Client: The target is a bacterial coproporphyrinogen oxidase, with this sequence: MAATIDTQAVKAYLLDLQDRITSATGAVDGKSFATDSWEKPKDSKLQGSGRTCILENGNVLEKGGVGFSHVSGNQLPPAATQNRPEIAGRTFEAMGVSLVFHPRNPKAPTTHMNVRCFIAQAHRVFKALTEGNILVL

My starting minibinder is: MEFSIDVINDDDDDDDGSSTAIVRLIDDDGNELLLIKIRVNSIEEVGAMAKEFLEFYLDFLEEV

A model of the two together, with the target as the first chain:
Amino acid sequence: MAATIDTQAVKAYLLDLQDRITSATGAVDGKSFATDSWEKPKDSKLQGSGRTCILENGNVLEKGGVGFSHVSGNQLPPAATQNRPEIAGRTFEAMGVSLVFHPRNPKAPTTHMNVRCFIAQAHRVFKALTEGNILVL
Amino acid sequence: MEFSIDVINDDDDDDDGSSTAIVRLIDDDGNELLLIKIRVNSIEEVGAMAKEFLEFYLDFLEEV
């Protein structure tokens, strides 16, 4: 198996990054984020889990959200393959931290930030094909 | 305004342990003000860029 990334280490780092973002933002605002961990239902089309942090009615932010997610699916989204078209058909695993901040001051912009890690799992697709003696297309 | 960093990993082109990161800055009209492709050796390098952007934004919020 040619594993080139430690997904558990990336997950741990991203959860820590989420904590750092919520702590720094909470210090600026004066209110703390509330945290909710979740898992998708078993019968959902996509499988995954995450942790959502929300700050509402803050002193600087009207609302802020900082989310962590870890999901898997059958095909990479176009944004992930725009500069790497050779991986477009692979199954994938994705983890990330996303945020949206809505400041109270109308002159300050609403801001989105994303740090996303996509892992194209060619070896998983290849293994399934070879186990069933399936021709690679 | 959107700042995003997407790190793409696969099995077949990272022999030196590096990954491709796509960094985008997009304005409210959907224009890509920045689109760059860089090699990164760890998620920590990506997080450092995100932290710098966040620090800039939070400093801006405190000043307005």

How does it sit?

Consultant: All the structures and binding effects here are computed, not measured. The binder's first strand pairs, backbone to backbone, with the target from Thr110 to Ala120. Its helix lies across a largely hydrophobic surface that includes the target's Ile21, Val28, Phe101 and Met113.

Client: What about L54D? The binder's Leu54, on that helix, rests against the target's Ile21.

Consultant: It is predicted to be severely damaging, and no reliable binding mode emerges. Burying a carboxylate among hydrophobic groups probably costs too much.

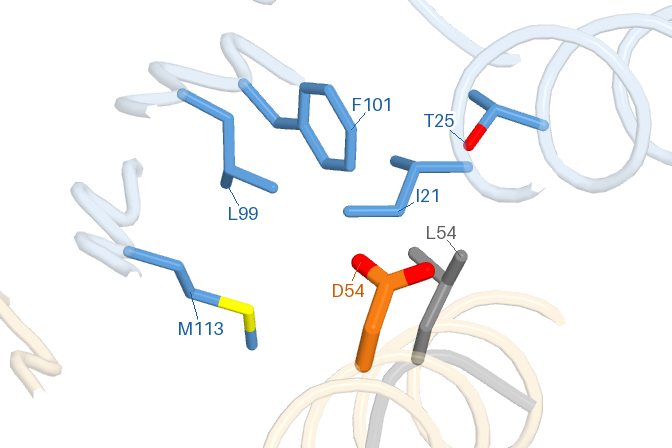
L54D near the target's Ile21, Phe101 and Met113, with the old side chain gray, the new one orange and target residues blue. In every panel, a dashed line is a polar contact in that particular model; only those that persist from model to model count as bonds in the text.

Client: And F3E? Phe3, in the binder's first strand, makes backbone hydrogen bonds to the target's His112 and Asn114 and touches Met113.

Consultant: This design ranks far lower, with no dependable placement. Glutamate could make the same backbone bonds, so the likely trouble is its charge beside Met113.

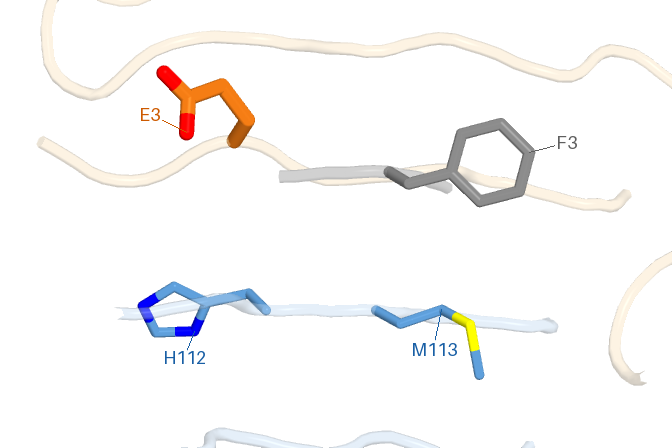
F3E overlaid on the parent's pose, by the target's His112 and Met113.

Client: Next door, the binder's Glu2 leans on the target's His112 and hydrogen-bonds to Asn114. What does E2T do?

Consultant: It is predicted to be tolerated, ranking about level. Thr2 still touches His112, and the binder's Ser4 now bonds to Asn114, perhaps compensating. The parent sequence stays.

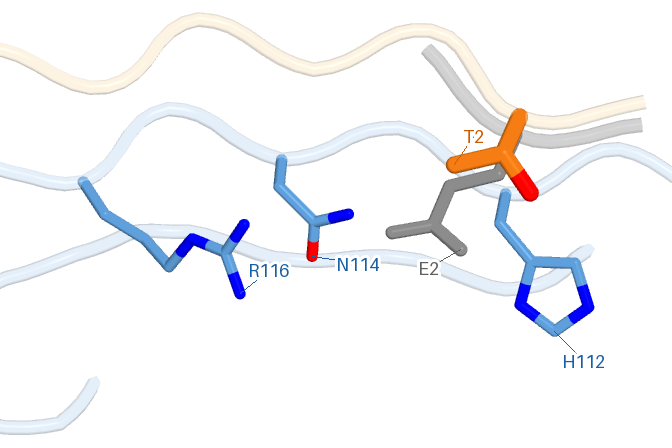
E2T with the target's His112, Asn114 and Arg116.

Client: How about D11E? Asp11, in the binder loop after that strand, touches and hydrogen-bonds to the target's His123.

Consultant: That is predicted to be advantageous, and becomes the parent sequence. Glu11 trades His123 for the target's Ile119, Gln121 and Ala122, with hydrogen bonds to the backbone of Ala120 and Ala122. The extra methylene may let the loop settle where it prolongs the strand pairing.

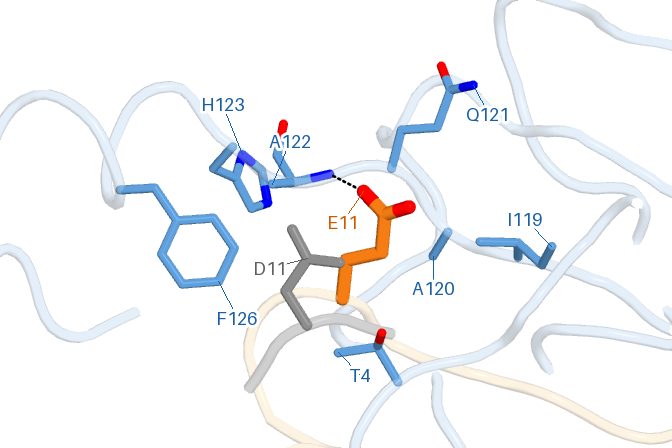
D11E beside the target's Ile119 through His123.

Client: What of Y57W? The binder's helical Tyr57 lies against the target's Phe101, Pro109 and Thr111, hydrogen-bonding to the Pro109 backbone.

Consultant: It is inferior by the score. Trp57 adds the target's Pro103 and Ala108, but the bond to Pro109 goes. Tyrosine's hydroxyl may be worth more than extra ring surface.

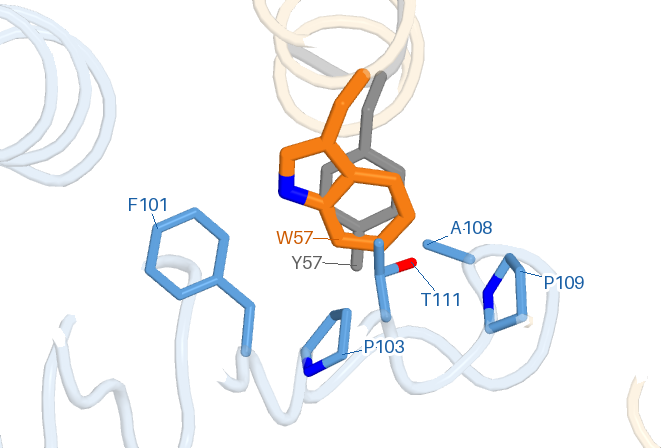
Y57W among the target's Phe101, Pro103, Ala108, Pro109 and Thr111.

Client: Then V7F? The binder's Val7 pairs with the backbone of the target's Arg116 and Phe118, its side chain against Cys117.

Consultant: The design is predicted to bind much worse. Phe7 keeps those contacts and adds the target's Ile5, so contacts alone don't explain it. The ring may be too bulky here.

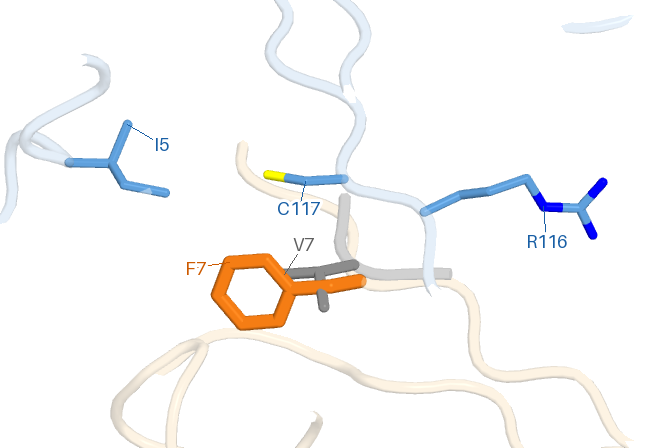
V7F with the target's Ile5, Arg116 and Cys117.

Client: The binder's Gly17, in a loop, only grazes the target's Ala2. How does G17D fare?

Consultant: Its rank is essentially unchanged, and the parent sequence stands. Asp17 makes no lasting contact with the target, which suggests a peripheral position.

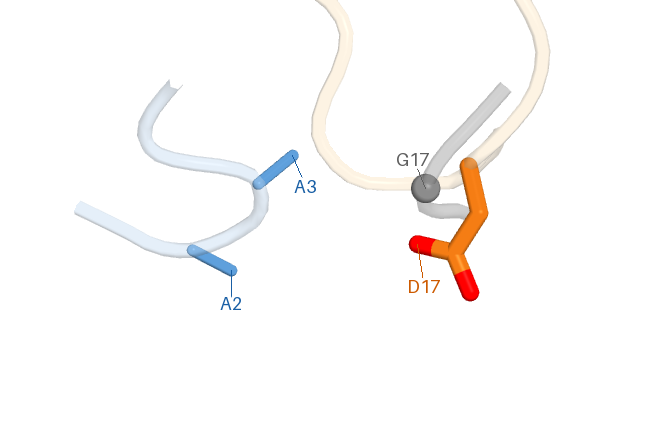
G17D near the target's Ala2 and Ala3.

Client: What about E2L, replacing the binder glutamate that meets the target's His112 and Asn114?

Consultant: It is predicted to be tolerated, without a gain, so Glu2 stays. Leu2 keeps the His112 contact and loses the Asn114 bond. Together with threonine, this suggests that neither the charge nor that bond is essential.

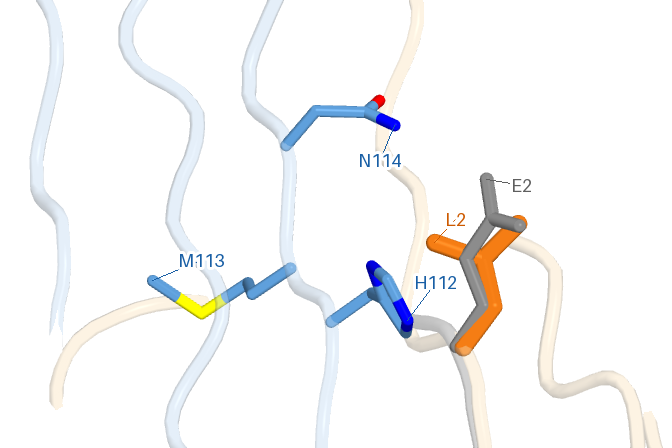
E2L alongside the target's His112, Met113 and Asn114.

Client: And M1H? Met1 opens the binder's strand, pairing with the target's Thr110 and His112 and touching Thr111.

Consultant: It ranks far lower, and no convincing complex forms in the model. A rigid, polar ring may fit poorly where flexible methionine lies, though the cause is uncertain.

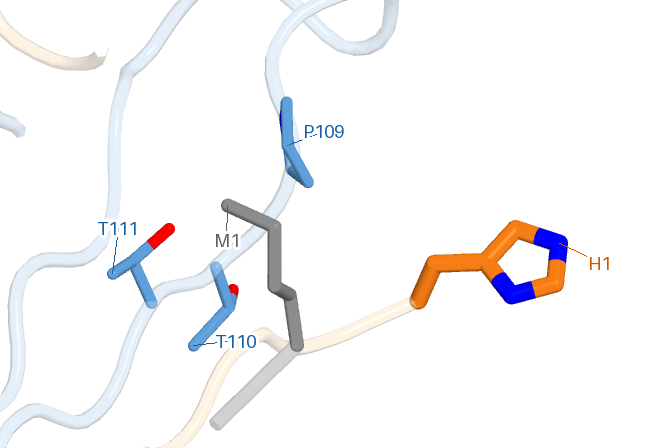
M1H superposed on the parent's pose, near the target's Pro109, Thr110 and Thr111.

Client: Late in the binder's helix, Leu61 meets the target's Val60 and Pro103. What happens with L61W?

Consultant: The replacement is predicted to be very damaging. Trp61 also reaches the target's Thr25, Val28, Leu61 and Phe101, but the binder's Lys51 and Leu58 lose contact with the target's Leu17 and Ala24, respectively. The large ring may lever the helix out of its seat.

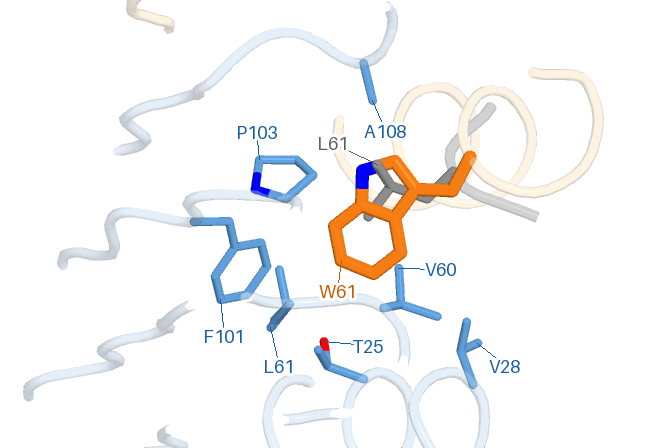
L61W amid the target's Thr25, Val28, Val60, Leu61, Phe101 and Pro103.

Client: And L61Q, at that same spot against the target's Val60 and Pro103?

Consultant: It is far inferior by the score, with no trustworthy pose. Glutamine is near leucine's size but polar, so the site seems to need both moderate size and hydrophobicity.

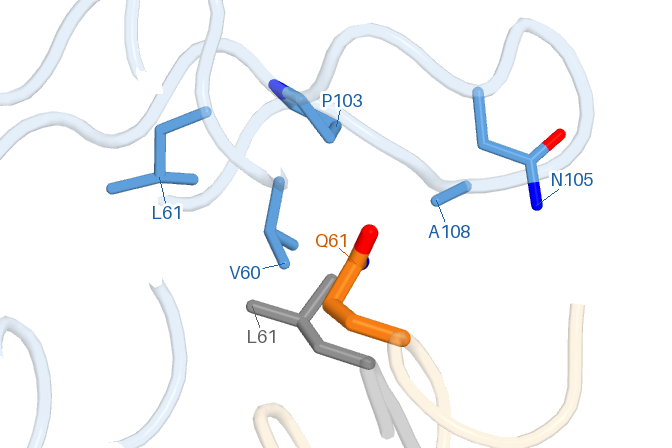
L61Q near the target's Val60, Pro103 and Asn105.

Client: What about F3L? The binder's Phe3 still pairs with the target's His112 and Asn114 and touches Met113.

Consultant: This one is predicted to bind better, and joins D11E in the parent sequence. Leu3 keeps all those contacts. The binder's Ile5 gains the target's Val115, and its Asp15 meets the target's Ala2 and Ala3, although binder Met1 no longer packs against Thr111. A smaller side chain that, unlike glutamate, is hydrophobic may seat the strand more snugly.

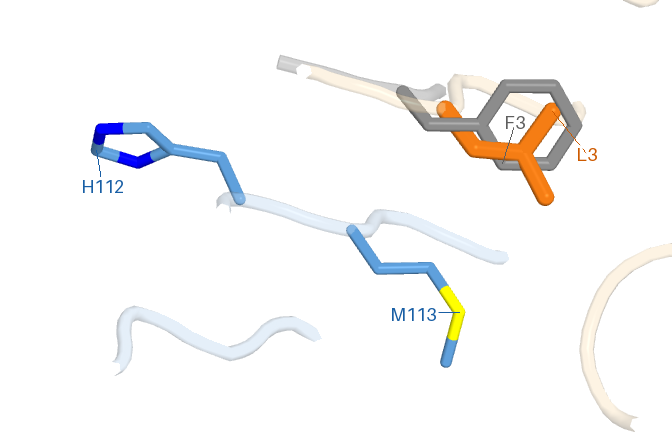
F3L next to the target's His112 and Met113.

Client: How does Y57W do on this parent sequence? Here the binder's Tyr57 touches the target's Phe101 and Thr111 and bonds to the Pro109 backbone.

Consultant: It ranks much lower. Trp57 adds the target's Pro103 and a hydrogen bond to Thr111, but again gives up the Pro109 bond. The binder's Asp15 also loses its bond to the target's Ala3, and its Lys51 leaves Leu17. Both results suggest that tyrosine's shape and hydroxyl suit this site.

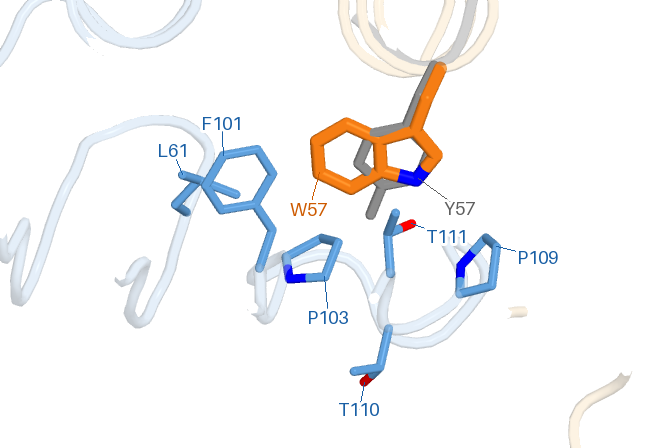
Y57W with the target's Phe101, Pro103, Pro109 and Thr111.

Client: And N9P? The binder's Asn9 touches the target's Ile5 and pairs with the backbone of Phe118 and Ala120.

Consultant: It is predicted to be highly damaging. The binder shifts, and Pro9 lies against the target's Phe118, Ile119 and Phe126 without either backbone bond. The salt bridge from binder Asp10 to target Arg90 also goes. Proline has no amide hydrogen to donate, which probably breaks the pairing.

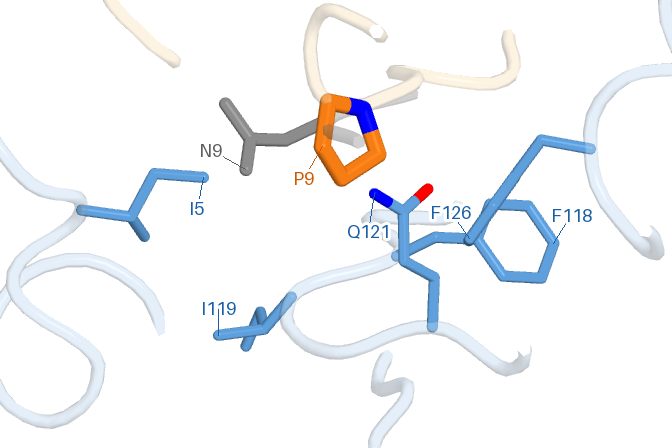
N9P among the target's Ile5, Phe118, Ile119 and Phe126.

Client: On the binder's second strand, Ile22 touches the target's Asn83. What about I22F?

Consultant: It ranks about the same, leaving the parent sequence as it is. Phe22 adds the target's Arg84, and the binder's Ile8 gains the target's Ala80, but the extra contact apparently buys little.

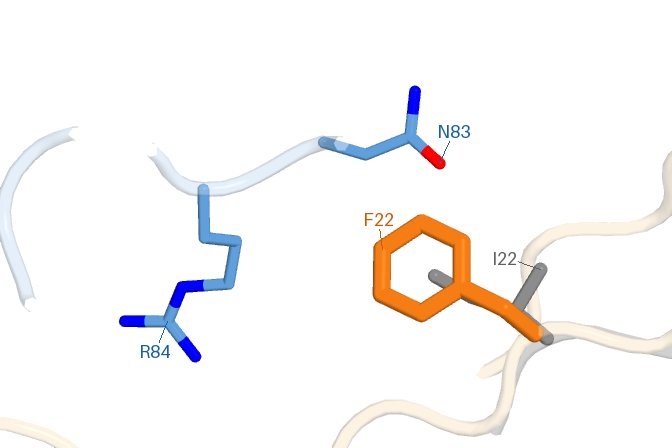
I22F by the target's Asn83 and Arg84.

Client: What of L54K, replacing the binder leucine that rests on the target's Ile21?

Consultant: It is predicted to bind far worse, with no credible docked arrangement. Since aspartate fares similarly, this hydrophobic patch seems to reject charge of either sign.

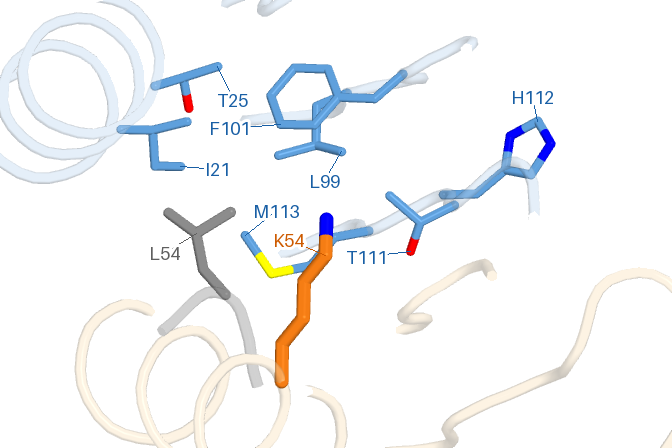
L54K laid over the parent's pose, near the target's Ile21, Phe101 and Met113.

Client: And I22Y, where the binder's isoleucine meets the target's Asn83?

Consultant: It is superior by the score and is carried forward. Tyr22 touches the target's Asn83 and Arg84, and binder Ile8 gains Ala80, just as with phenylalanine, so the contacts don't explain the difference. The hydroxyl may suit these polar neighbors, though no hydrogen bond from it to the target appears.

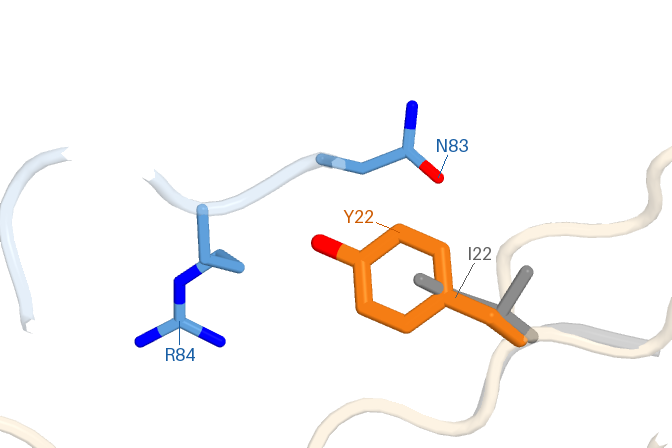
I22Y against the target's Asn83 and Arg84.

Client: Which design is best overall?

Consultant: F3L+D11E+I22Y, which is predicted to bind far better than the start: MELSIDVINDEDDDDDGSSTAYVRLIDDDGNELLLIKIRVNSIEEVGAMAKEFLEFYLDFLEEV

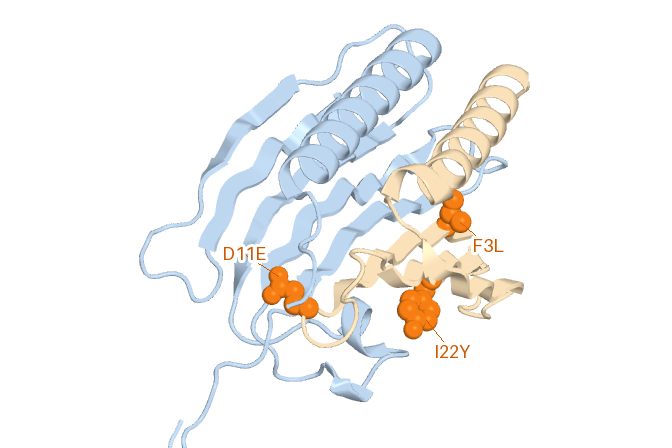
The final complex, with the target pale blue, the binder pale orange and the side chains of F3L+D11E+I22Y as orange spheres.

Client: So what does this target want from a binder?

Consultant: The predictions favor an unbroken strand paired with the target from Thr110 to Ala120. On the binder, that means methionine over histidine at position 1, leucine at 3, valine over a bulky ring at 7, no proline at 9 and glutamate at 11. The final model also has salt bridges from binder Asp6, Asp10 and Asp12 to the target's arginines, though their worth is untested.

On the binder's helix, they favor Leu54 against the target's Ile21, Tyr57 bonding to the Pro109 backbone, and Leu61 against Val60 and Pro103. Tyrosine is preferred at binder position 22, beside the target's Asn83 and Arg84, while positions 2 and 17 look permissive. They disfavor charge at 3 and 54, a polar side chain at 61, and tryptophan at 57 or 61, where touching more of the target does not bring better predicted binding.